Side-chain substitutions in a minibinder against a PIN domain protein

A methionine on one of the target's helices lay at the edge of a hydrophobic patch, with leucines, valines and a tyrosine nearby and charged residues around the margins. The target was a PIN domain-containing protein from Methanobacteriaceae, and the binder was a helical miniprotein of 78 residues. All structures were predicted, and every verdict on binding was computed from their interfaces rather than measured.

Target sequence: MIFIDASFIIALVLEKDEFHEKAVKLLSNIMTEDKIITMPMVVETINLIGSCNGGKVGVKIYEYIKDNYTIINYDKLLDESIIHFLKYDGTLSLADSTAVNVMKNQGISEIYSFDSDFDKVDGIIRVH

Starting binder sequence: MSKKELNRIFFMRLVEKAGEDYDDSRIARAFILLSSEVEEEDLDLWVEILVEILREYPDITVEEFVEKVEERFEERKQ

Backbone model:
Amino acid sequence: MIFIDASFIIALVLEKDEFHEKAVKLLSNIMTEDKIITMPMVVETINLIGSCNGGKVGVKIYEYIKDNYTIINYDKLLDESIIHFLKYDGTLSLADSTAVNVMKNQGISEIYSFDSDFDKVDGIIRVH
Amino acid sequence: MSKKELNRIFFMRLVEKAGEDYDDSRIARAFILLSSEVEEEDLDLWVEILVEILREYPDITVEEFVEKVEERFEERKQ
């Protein structure tokens, strides 16, 4: 199991993203993996892609995520995640804090992300 | 077969069909944008169309790509 951050999916989709080539080279590595993402990160991803490439493309990426990822969403997700948001004094967004929460609860050690803010979190290895 | 397994086969066949003519970026685009549309019975048709469009239109935008591929699929599915 691996965790996939919004920045990784955004980099895959947007050809002009600074990290596009890196994301594309890693795509084959994740094809066989159980890929985990949280619903807040899905929302962030689709909002950005929709604003850049239009609603039709945004919907296509939403369907891709539904078909290829396990989307984590449950009633207490934010209540649990706010503890990590507070621990890092808001330097991790609440959405990023949902990733940290799920990773610790499920024993996931690797996050595919171009966001270096995850480097401060103990027990998490950022793959970039 | 499961959707995850179908998508893995779809990705591998896109790579095989494109050969050395395409970089990884264009194959990633085809897979990510269209994998949700692919059913097992139409797999080979989708692979053929996607690679054809990418070869014919090297500068195609993401929005145009989706439209052209869907149009061509409907034409050939008849």

In the starting model, the target's Met31 met the binder's Phe11, from helix 1, and Phe31, from helix 2. Helix 2 also lay across the target's Leu12, His20, Val24 and Tyr64, while helix 4 reached the target's Lys56 and Lys60. All substitutions were in the binder. Each candidate was built on and compared with the baseline, the best design up to that point.

E63R, on helix 4, left predicted affinity about level. The binder's Glu63 had rested against the target's Asn53, whereas arginine only grazed Asn53, Gly54 and Val57. Elsewhere, the binder's Lys4 gained a hydrogen bond to the backbone of target Thr32, and contacts with target Leu27 and Val24 were lost. Charge seemed to matter little at this position, and the baseline was unchanged.

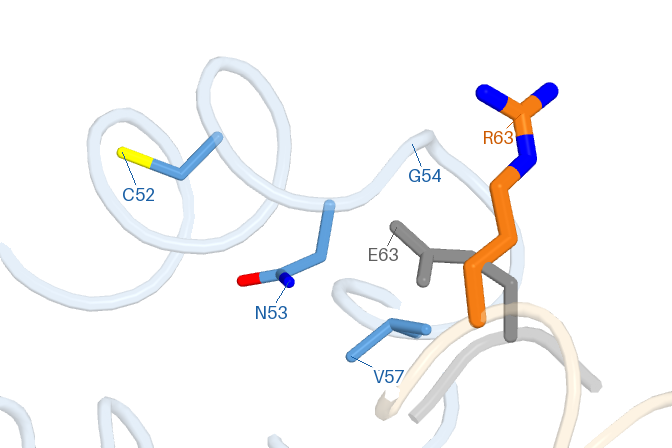
E63R beside target Cys52, Asn53, Gly54 and Val57, with the old side chain in gray, the new one in orange and the target's residues in blue. Each close-up shows one of several predicted models, with close polar atoms joined by dashes; the discussion ignores those that don't recur across predictions.

F11I underperformed in silico and was dropped. The binder's Phe11 had spanned the target's Leu27 and Met31, but isoleucine kept only Met31. The shorter, branched side chain probably could not cover the surface that a flat ring did, and a new contact between binder Arg29 and target Glu15 did not compensate.

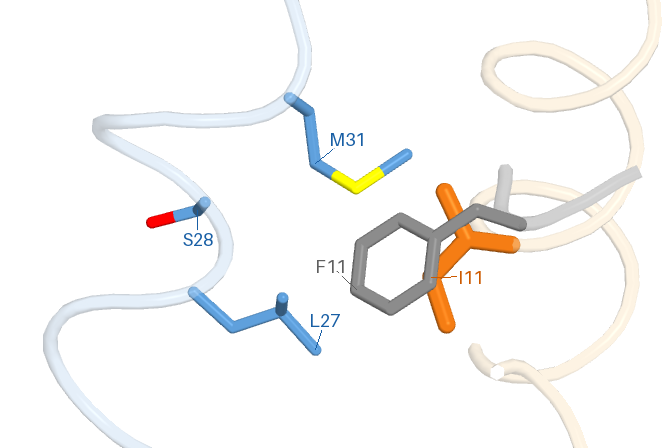
F11I with target Leu27, Ser28 and Met31.

K4R and F11Y together made no appreciable difference to the modelled interface. The binder's Lys4 had only skimmed the target's Asp34, while arginine formed a salt bridge with it and a hydrogen bond to target Thr70. Tyr11 preserved the ring's contacts with target Leu27 and Met31 and added Ser28. The extra contacts brought no evident benefit, and neither substitution was kept.

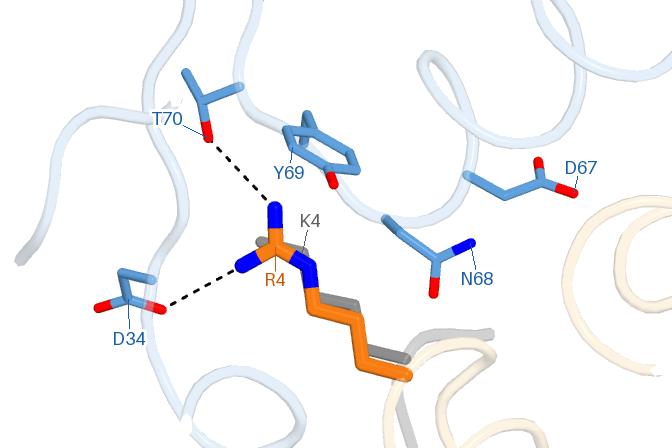
K4R with target Asp34, Asp67, Asn68, Tyr69 and Thr70.

With R8I, on helix 1, predicted affinity increased. The binder's Arg8 had made only glancing contact with the target's Met31 and Thr32, whereas isoleucine settled against Thr32. A compact hydrophobic side chain plausibly suited the threonine's methyl group and the adjacent methionine better than a long, flexible, charged one. This candidate became the baseline.

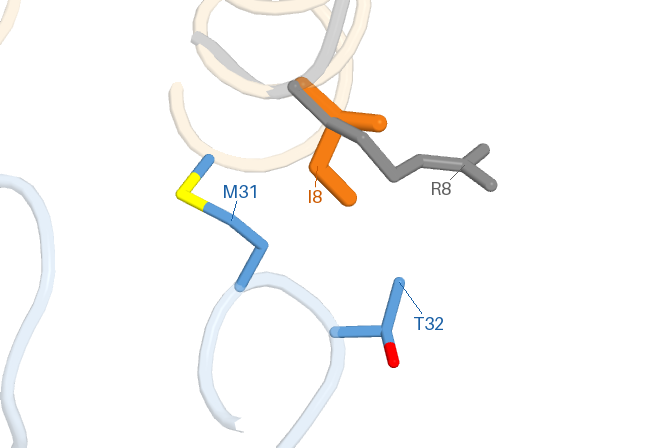
R8I with target Met31 and Thr32.

E70R was predicted to destabilize the complex. The binder's Glu70, on helix 4, had formed salt bridges with the target's Lys56 and Lys60, and arginine instead put a positive charge close to Lys60. The binder's Val62 and Val66 also lost their target contacts, although its Asn7 drew closer to target Asn68. In this setting, the charge reversal may have loosened helix 4. It was not carried forward.

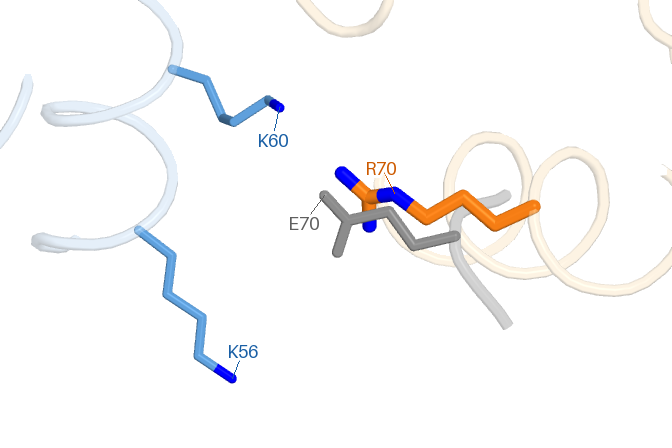
E70R with target Lys56 and Lys60.

The modelled interface deteriorated with F11D and A28V combined. The binder's Asp11 retained target Met31 but lost Leu27, leaving a carboxylate beside a nonpolar surface. On helix 2, Val28 kept alanine's contact with target Val24 and extended to Leu27, while binder Asp24 lost touch with Val24. Either the lost ring or the added bulk could have been responsible, and both substitutions were discarded.

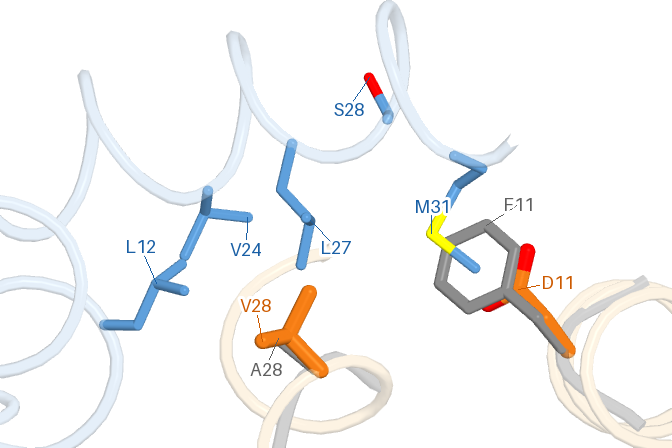
A28V and F11D with target Leu12, Val24, Leu27, Ser28 and Met31.

K4R alone was expected neither to help nor to hurt. Arginine again turned the binder's faint contact with target Asp34 into a salt bridge. Ion pairs at the edge of an interface compete with water and often contribute little, which may have applied here. The baseline kept Lys4.

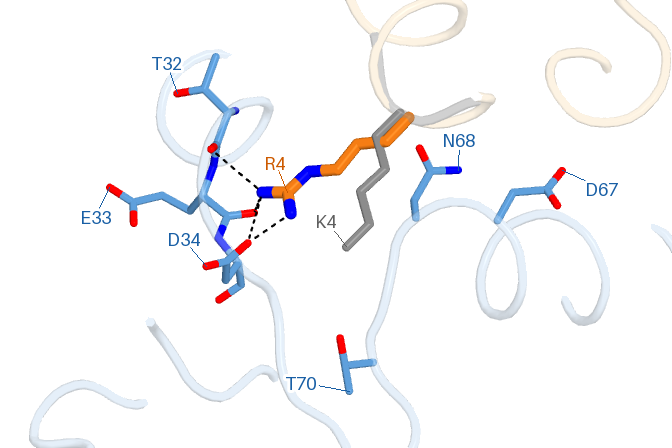
K4R with target Thr32, Glu33, Asp34, Asp67, Asn68 and Thr70.

F11Y on its own matched the baseline in silico and was not adopted. Tyrosine covered the target's Leu27 and Met31 as phenylalanine had, and farther away binder Val66 lost contact with target Lys60. Set beside the isoleucine and aspartate results, this suggested that the ring was the useful feature at binder position 11, with the hydroxyl simply tolerated.

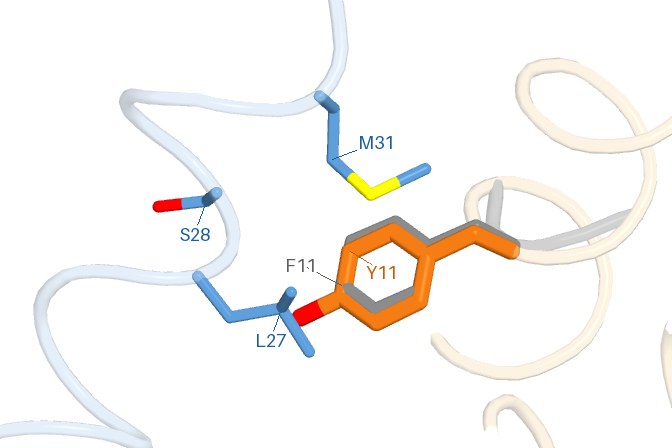
F11Y with target Leu27, Ser28 and Met31.

F31A lowered predicted affinity sharply and was rejected. The binder's Phe31 had lain against the target's Met31 and Tyr64. With alanine, the binder could not be placed reliably on the target, so no new contacts could be read. The ring probably served as an anchor, filling space that a methyl group could not.

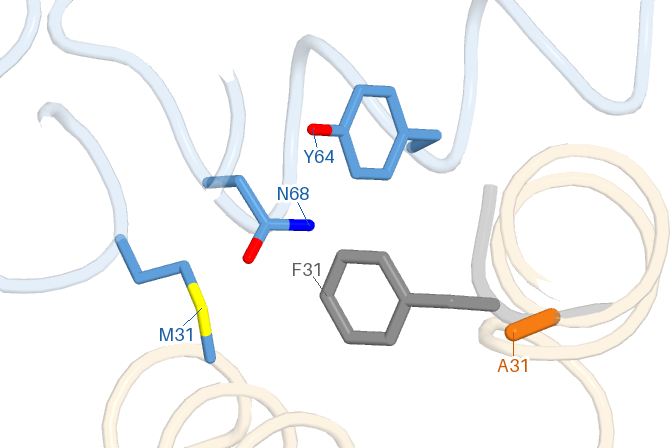
F31A with target Met31, Tyr64 and Asn68.

I32F was expected to hurt binding. The binder's Ile32 had fitted against the target's Leu12 and Tyr64, and phenylalanine kept both while also reaching Leu27. The contacts alone did not explain the decline, though a rigid ring may have been an awkward fit for a space that suited isoleucine. Ile32 stayed.

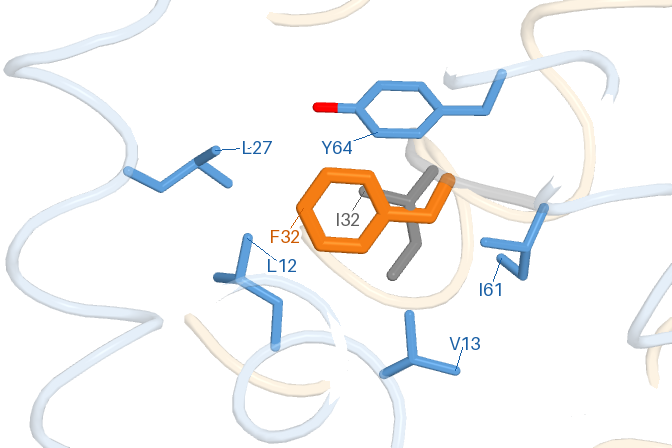
I32F with target Leu12, Val13, Leu27, Ile61 and Tyr64.

Pairing I8A with E37K was predicted to destabilize the complex severely. The binder's Ala8 only brushed target Met31 and Thr32, giving up isoleucine's closer fit on Thr32. On helix 2, Glu37 had formed a salt bridge with target Lys60, which now faced another lysine. The binder's Val66 also lost contact with target Lys56 and Lys60, and its Glu70 lost the bridge to Lys56. The loss could not be apportioned between the substitutions, and neither was retained.

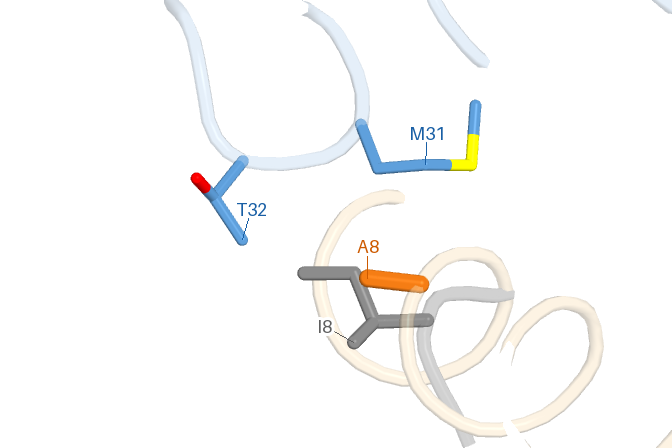
I8A with target Met31 and Thr32.

A candidate carrying R29I and F31Y outperformed the baseline in silico. The binder's Arg29 had formed a salt bridge with target Glu15, whereas isoleucine lay against both Glu15 and His20. Tyr31 stayed on target Met31 but no longer leaned on Tyr64, and binder Asp24 lost its contact with target Val24. Nonpolar packing against the histidine ring may have been worth more than the ion pair, but neither substitution was tested alone. Both entered the baseline, joining R8I.

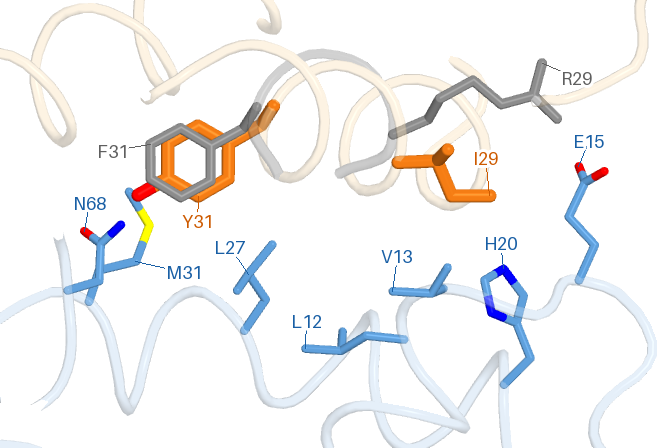
F31Y and R29I with target Leu12, Val13, Glu15, His20, Leu27, Met31 and Asn68.

Predicted affinity held steady with E67F. The binder's Glu67, on helix 4, had scarcely reached the target's Lys56, and phenylalanine rested against that lysine, while binder Glu63 lost contact with target Asn53. A ring laid on a flexible lysine apparently offered little, and the baseline remained as it was.

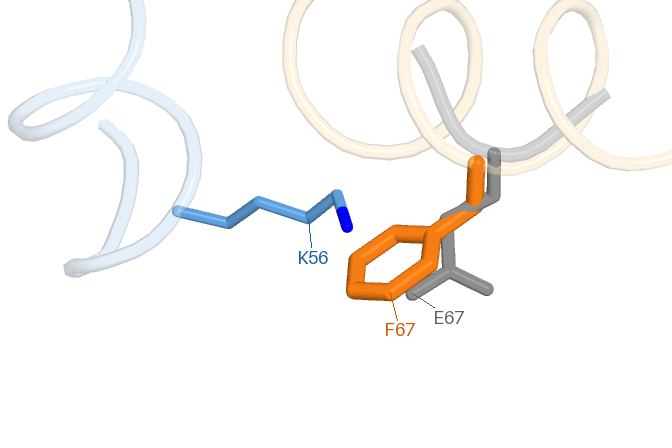
E67F with target Lys56.

A28F made the modelled interface deteriorate badly and was set aside. The binder's Ala28 had sat against the target's Val24, and phenylalanine touched Leu27 as well. No lost contact accounted for the drop. More likely, helix 2 ran too close to the target here to admit a large side chain, a reading consistent with the earlier candidate containing A28V.

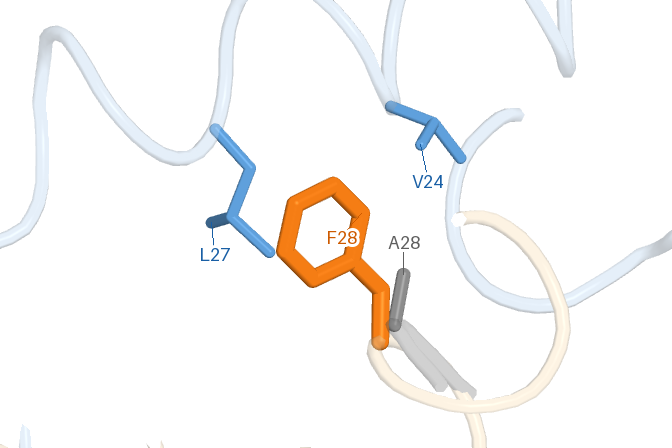
A28F with target Val24 and Leu27.

E70R, now on the baseline containing Ile29 and Tyr31, was predicted to stabilize the complex. As before, the binder gave up its salt bridges to target Lys56 and Lys60 and placed arginine near Lys60. Its Val62, Glu63 and Val66 lost their contacts with target Val57, Asn53 and Lys56, respectively, and its Asn7 again closed on target Asn68. This time, however, binder Phe11 also gained target Ser28, and binder Ser36 formed a hydrogen bond to Lys60. The local charges could not explain the gain. Helix 4 may have yielded in a way that let helices 1 and 2 seat better in this background. E70R joined the baseline.

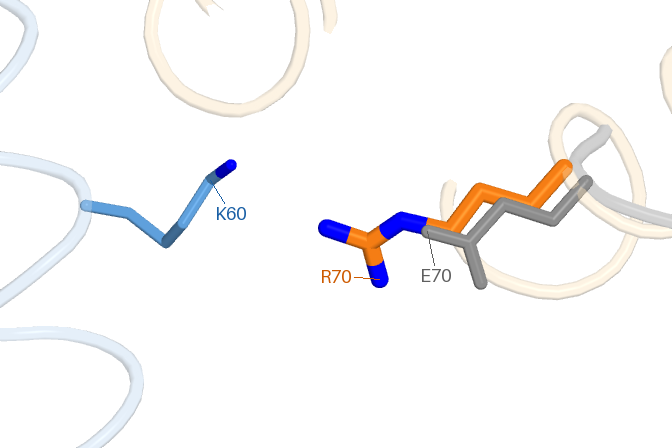
E70R with target Lys60, the old binder laid onto the new pose.

Predicted affinity decreased with E37K alone. The binder's Glu37 had paired with target Lys60, while lysine found no stable partner. Binder Ser36 also lost its hydrogen bond to Lys60 and its close fit against target Glu63. New contacts from binder Leu33 to Lys60 and binder Val62 to target Glu15 did not make up for this, nor did the separation of binder Arg70 from Lys60. Glu37 was retained.

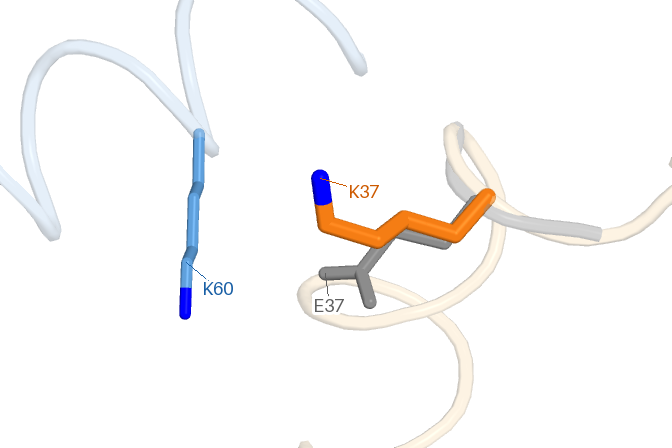
E37K with target Lys60.

E37L underperformed in silico and was not kept. Leucine made only marginal contact with target Lys60 in place of the salt bridge. The same Ser36 contacts disappeared, binder Arg70 again parted from Lys60, and binder Val62 again met target Glu15. Since a neutral side chain also fell short, the missing carboxylate was the likely cause at position 37, perhaps because it held Lys60 within reach of Ser36.

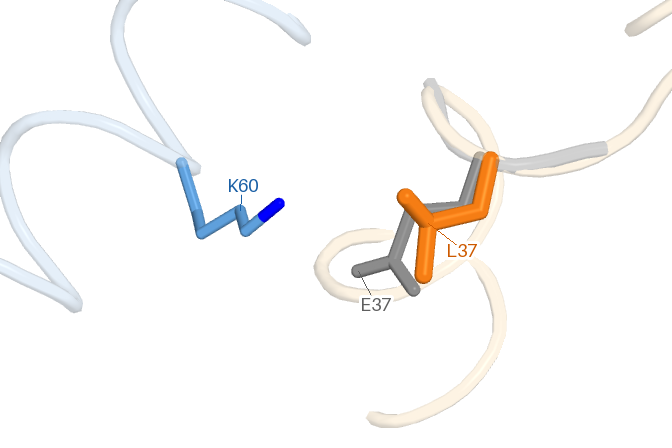
E37L with target Lys60.

Together, Y31L and V62L were expected to hurt binding greatly. The binder's Leu31 kept tyrosine's contact with target Met31 and added Tyr64, and Leu62 pressed against target Glu15, which valine had only grazed. Binder Asp24 regained target Val24 and binder Arg70 left Lys60, but binder Asn7 loosened on target Asn68 and binder Ile29 lost target His20. The result agreed with a need for a ring at position 31, as F31A had suggested, although V62L could have contributed. Both were discarded.

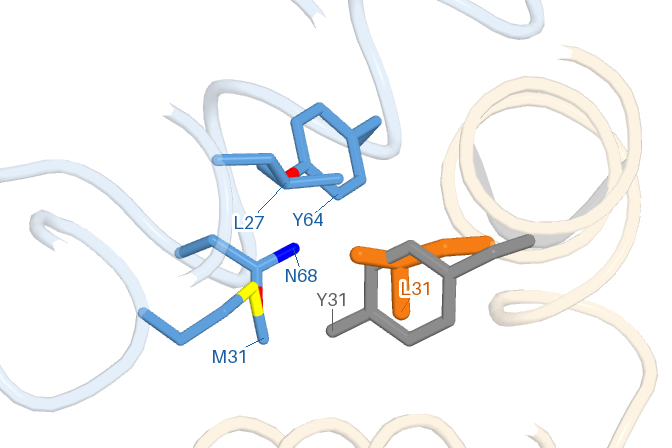
Y31L with target Leu27, Met31, Tyr64 and Asn68.

S36Y was predicted to destabilize the complex. The binder's Ser36 had nestled against target Glu63, hydrogen bonding to it and to Lys60, whereas tyrosine only skimmed Glu63 and Asp67. The salt bridge from binder Glu37 to Lys60 broke and binder Asn7 loosened on target Asn68, though binder Leu33 gained Lys60. The ring was probably too large for this polar cluster, and Ser36 stayed.

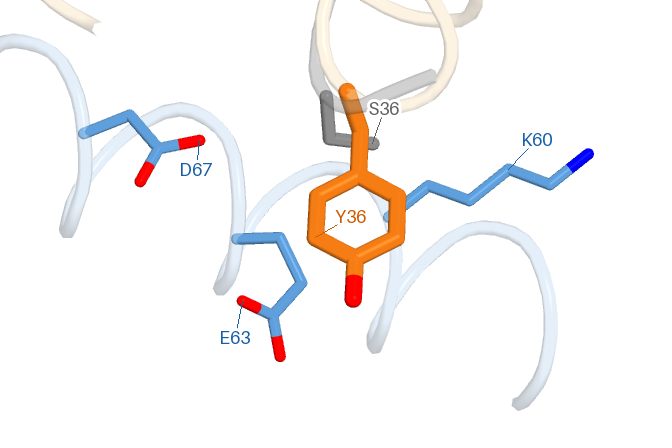
S36Y with target Lys60, Glu63 and Asp67.

The best design overall carried R8I, R29I, F31Y and E70R. It far outperformed the starting binder in silico, and its interface was predicted with confidence.

Final binder sequence: MSKKELNIIFFMRLVEKAGEDYDDSRIAIAYILLSSEVEEEDLDLWVEILVEILREYPDITVEEFVEKVRERFEERKQ

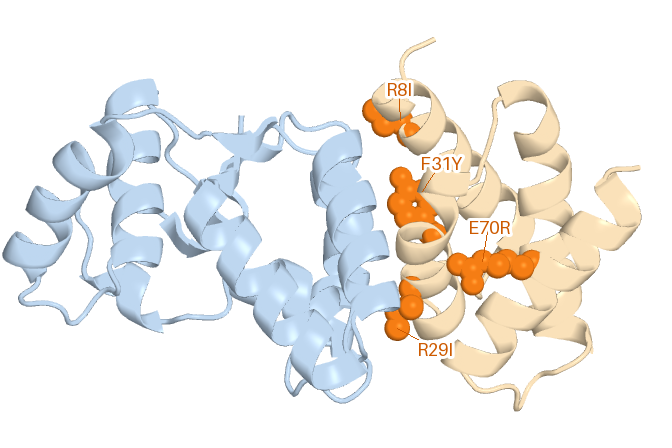
The whole final complex, with the target in pale blue, the binder in pale orange and the side chains that differ from the start as orange spheres.

The predictions favored an interface carried by binder helices 1 and 2, with aromatic rings at positions 11 and 31 against the target's Met31. Phenylalanine and tyrosine served equally at 11, where the ring also covered target Leu27, and every candidate lacking either ring fared worse. Isoleucine was preferred at binder position 8, against target Thr32, and at 32, against target Leu12, Val13 and Tyr64. It also suited position 29, beside target Glu15 and His20, though that gain was shared with F31Y.

At the polar margin, the models favored an acid at binder position 37 for the target's Lys60, next to a small hydrogen-bonding serine at 36. Position 28, facing target Val24, was best left as alanine. Bulky rings at 28, 32 and 36 were disfavored, even where they added contacts, while the substitutions at 4, 63 and 67 brought no predicted benefit. Arginine at 70 helped in one background and hurt in another, so the predictions supported choosing that charge only in the context of the rest of the binder.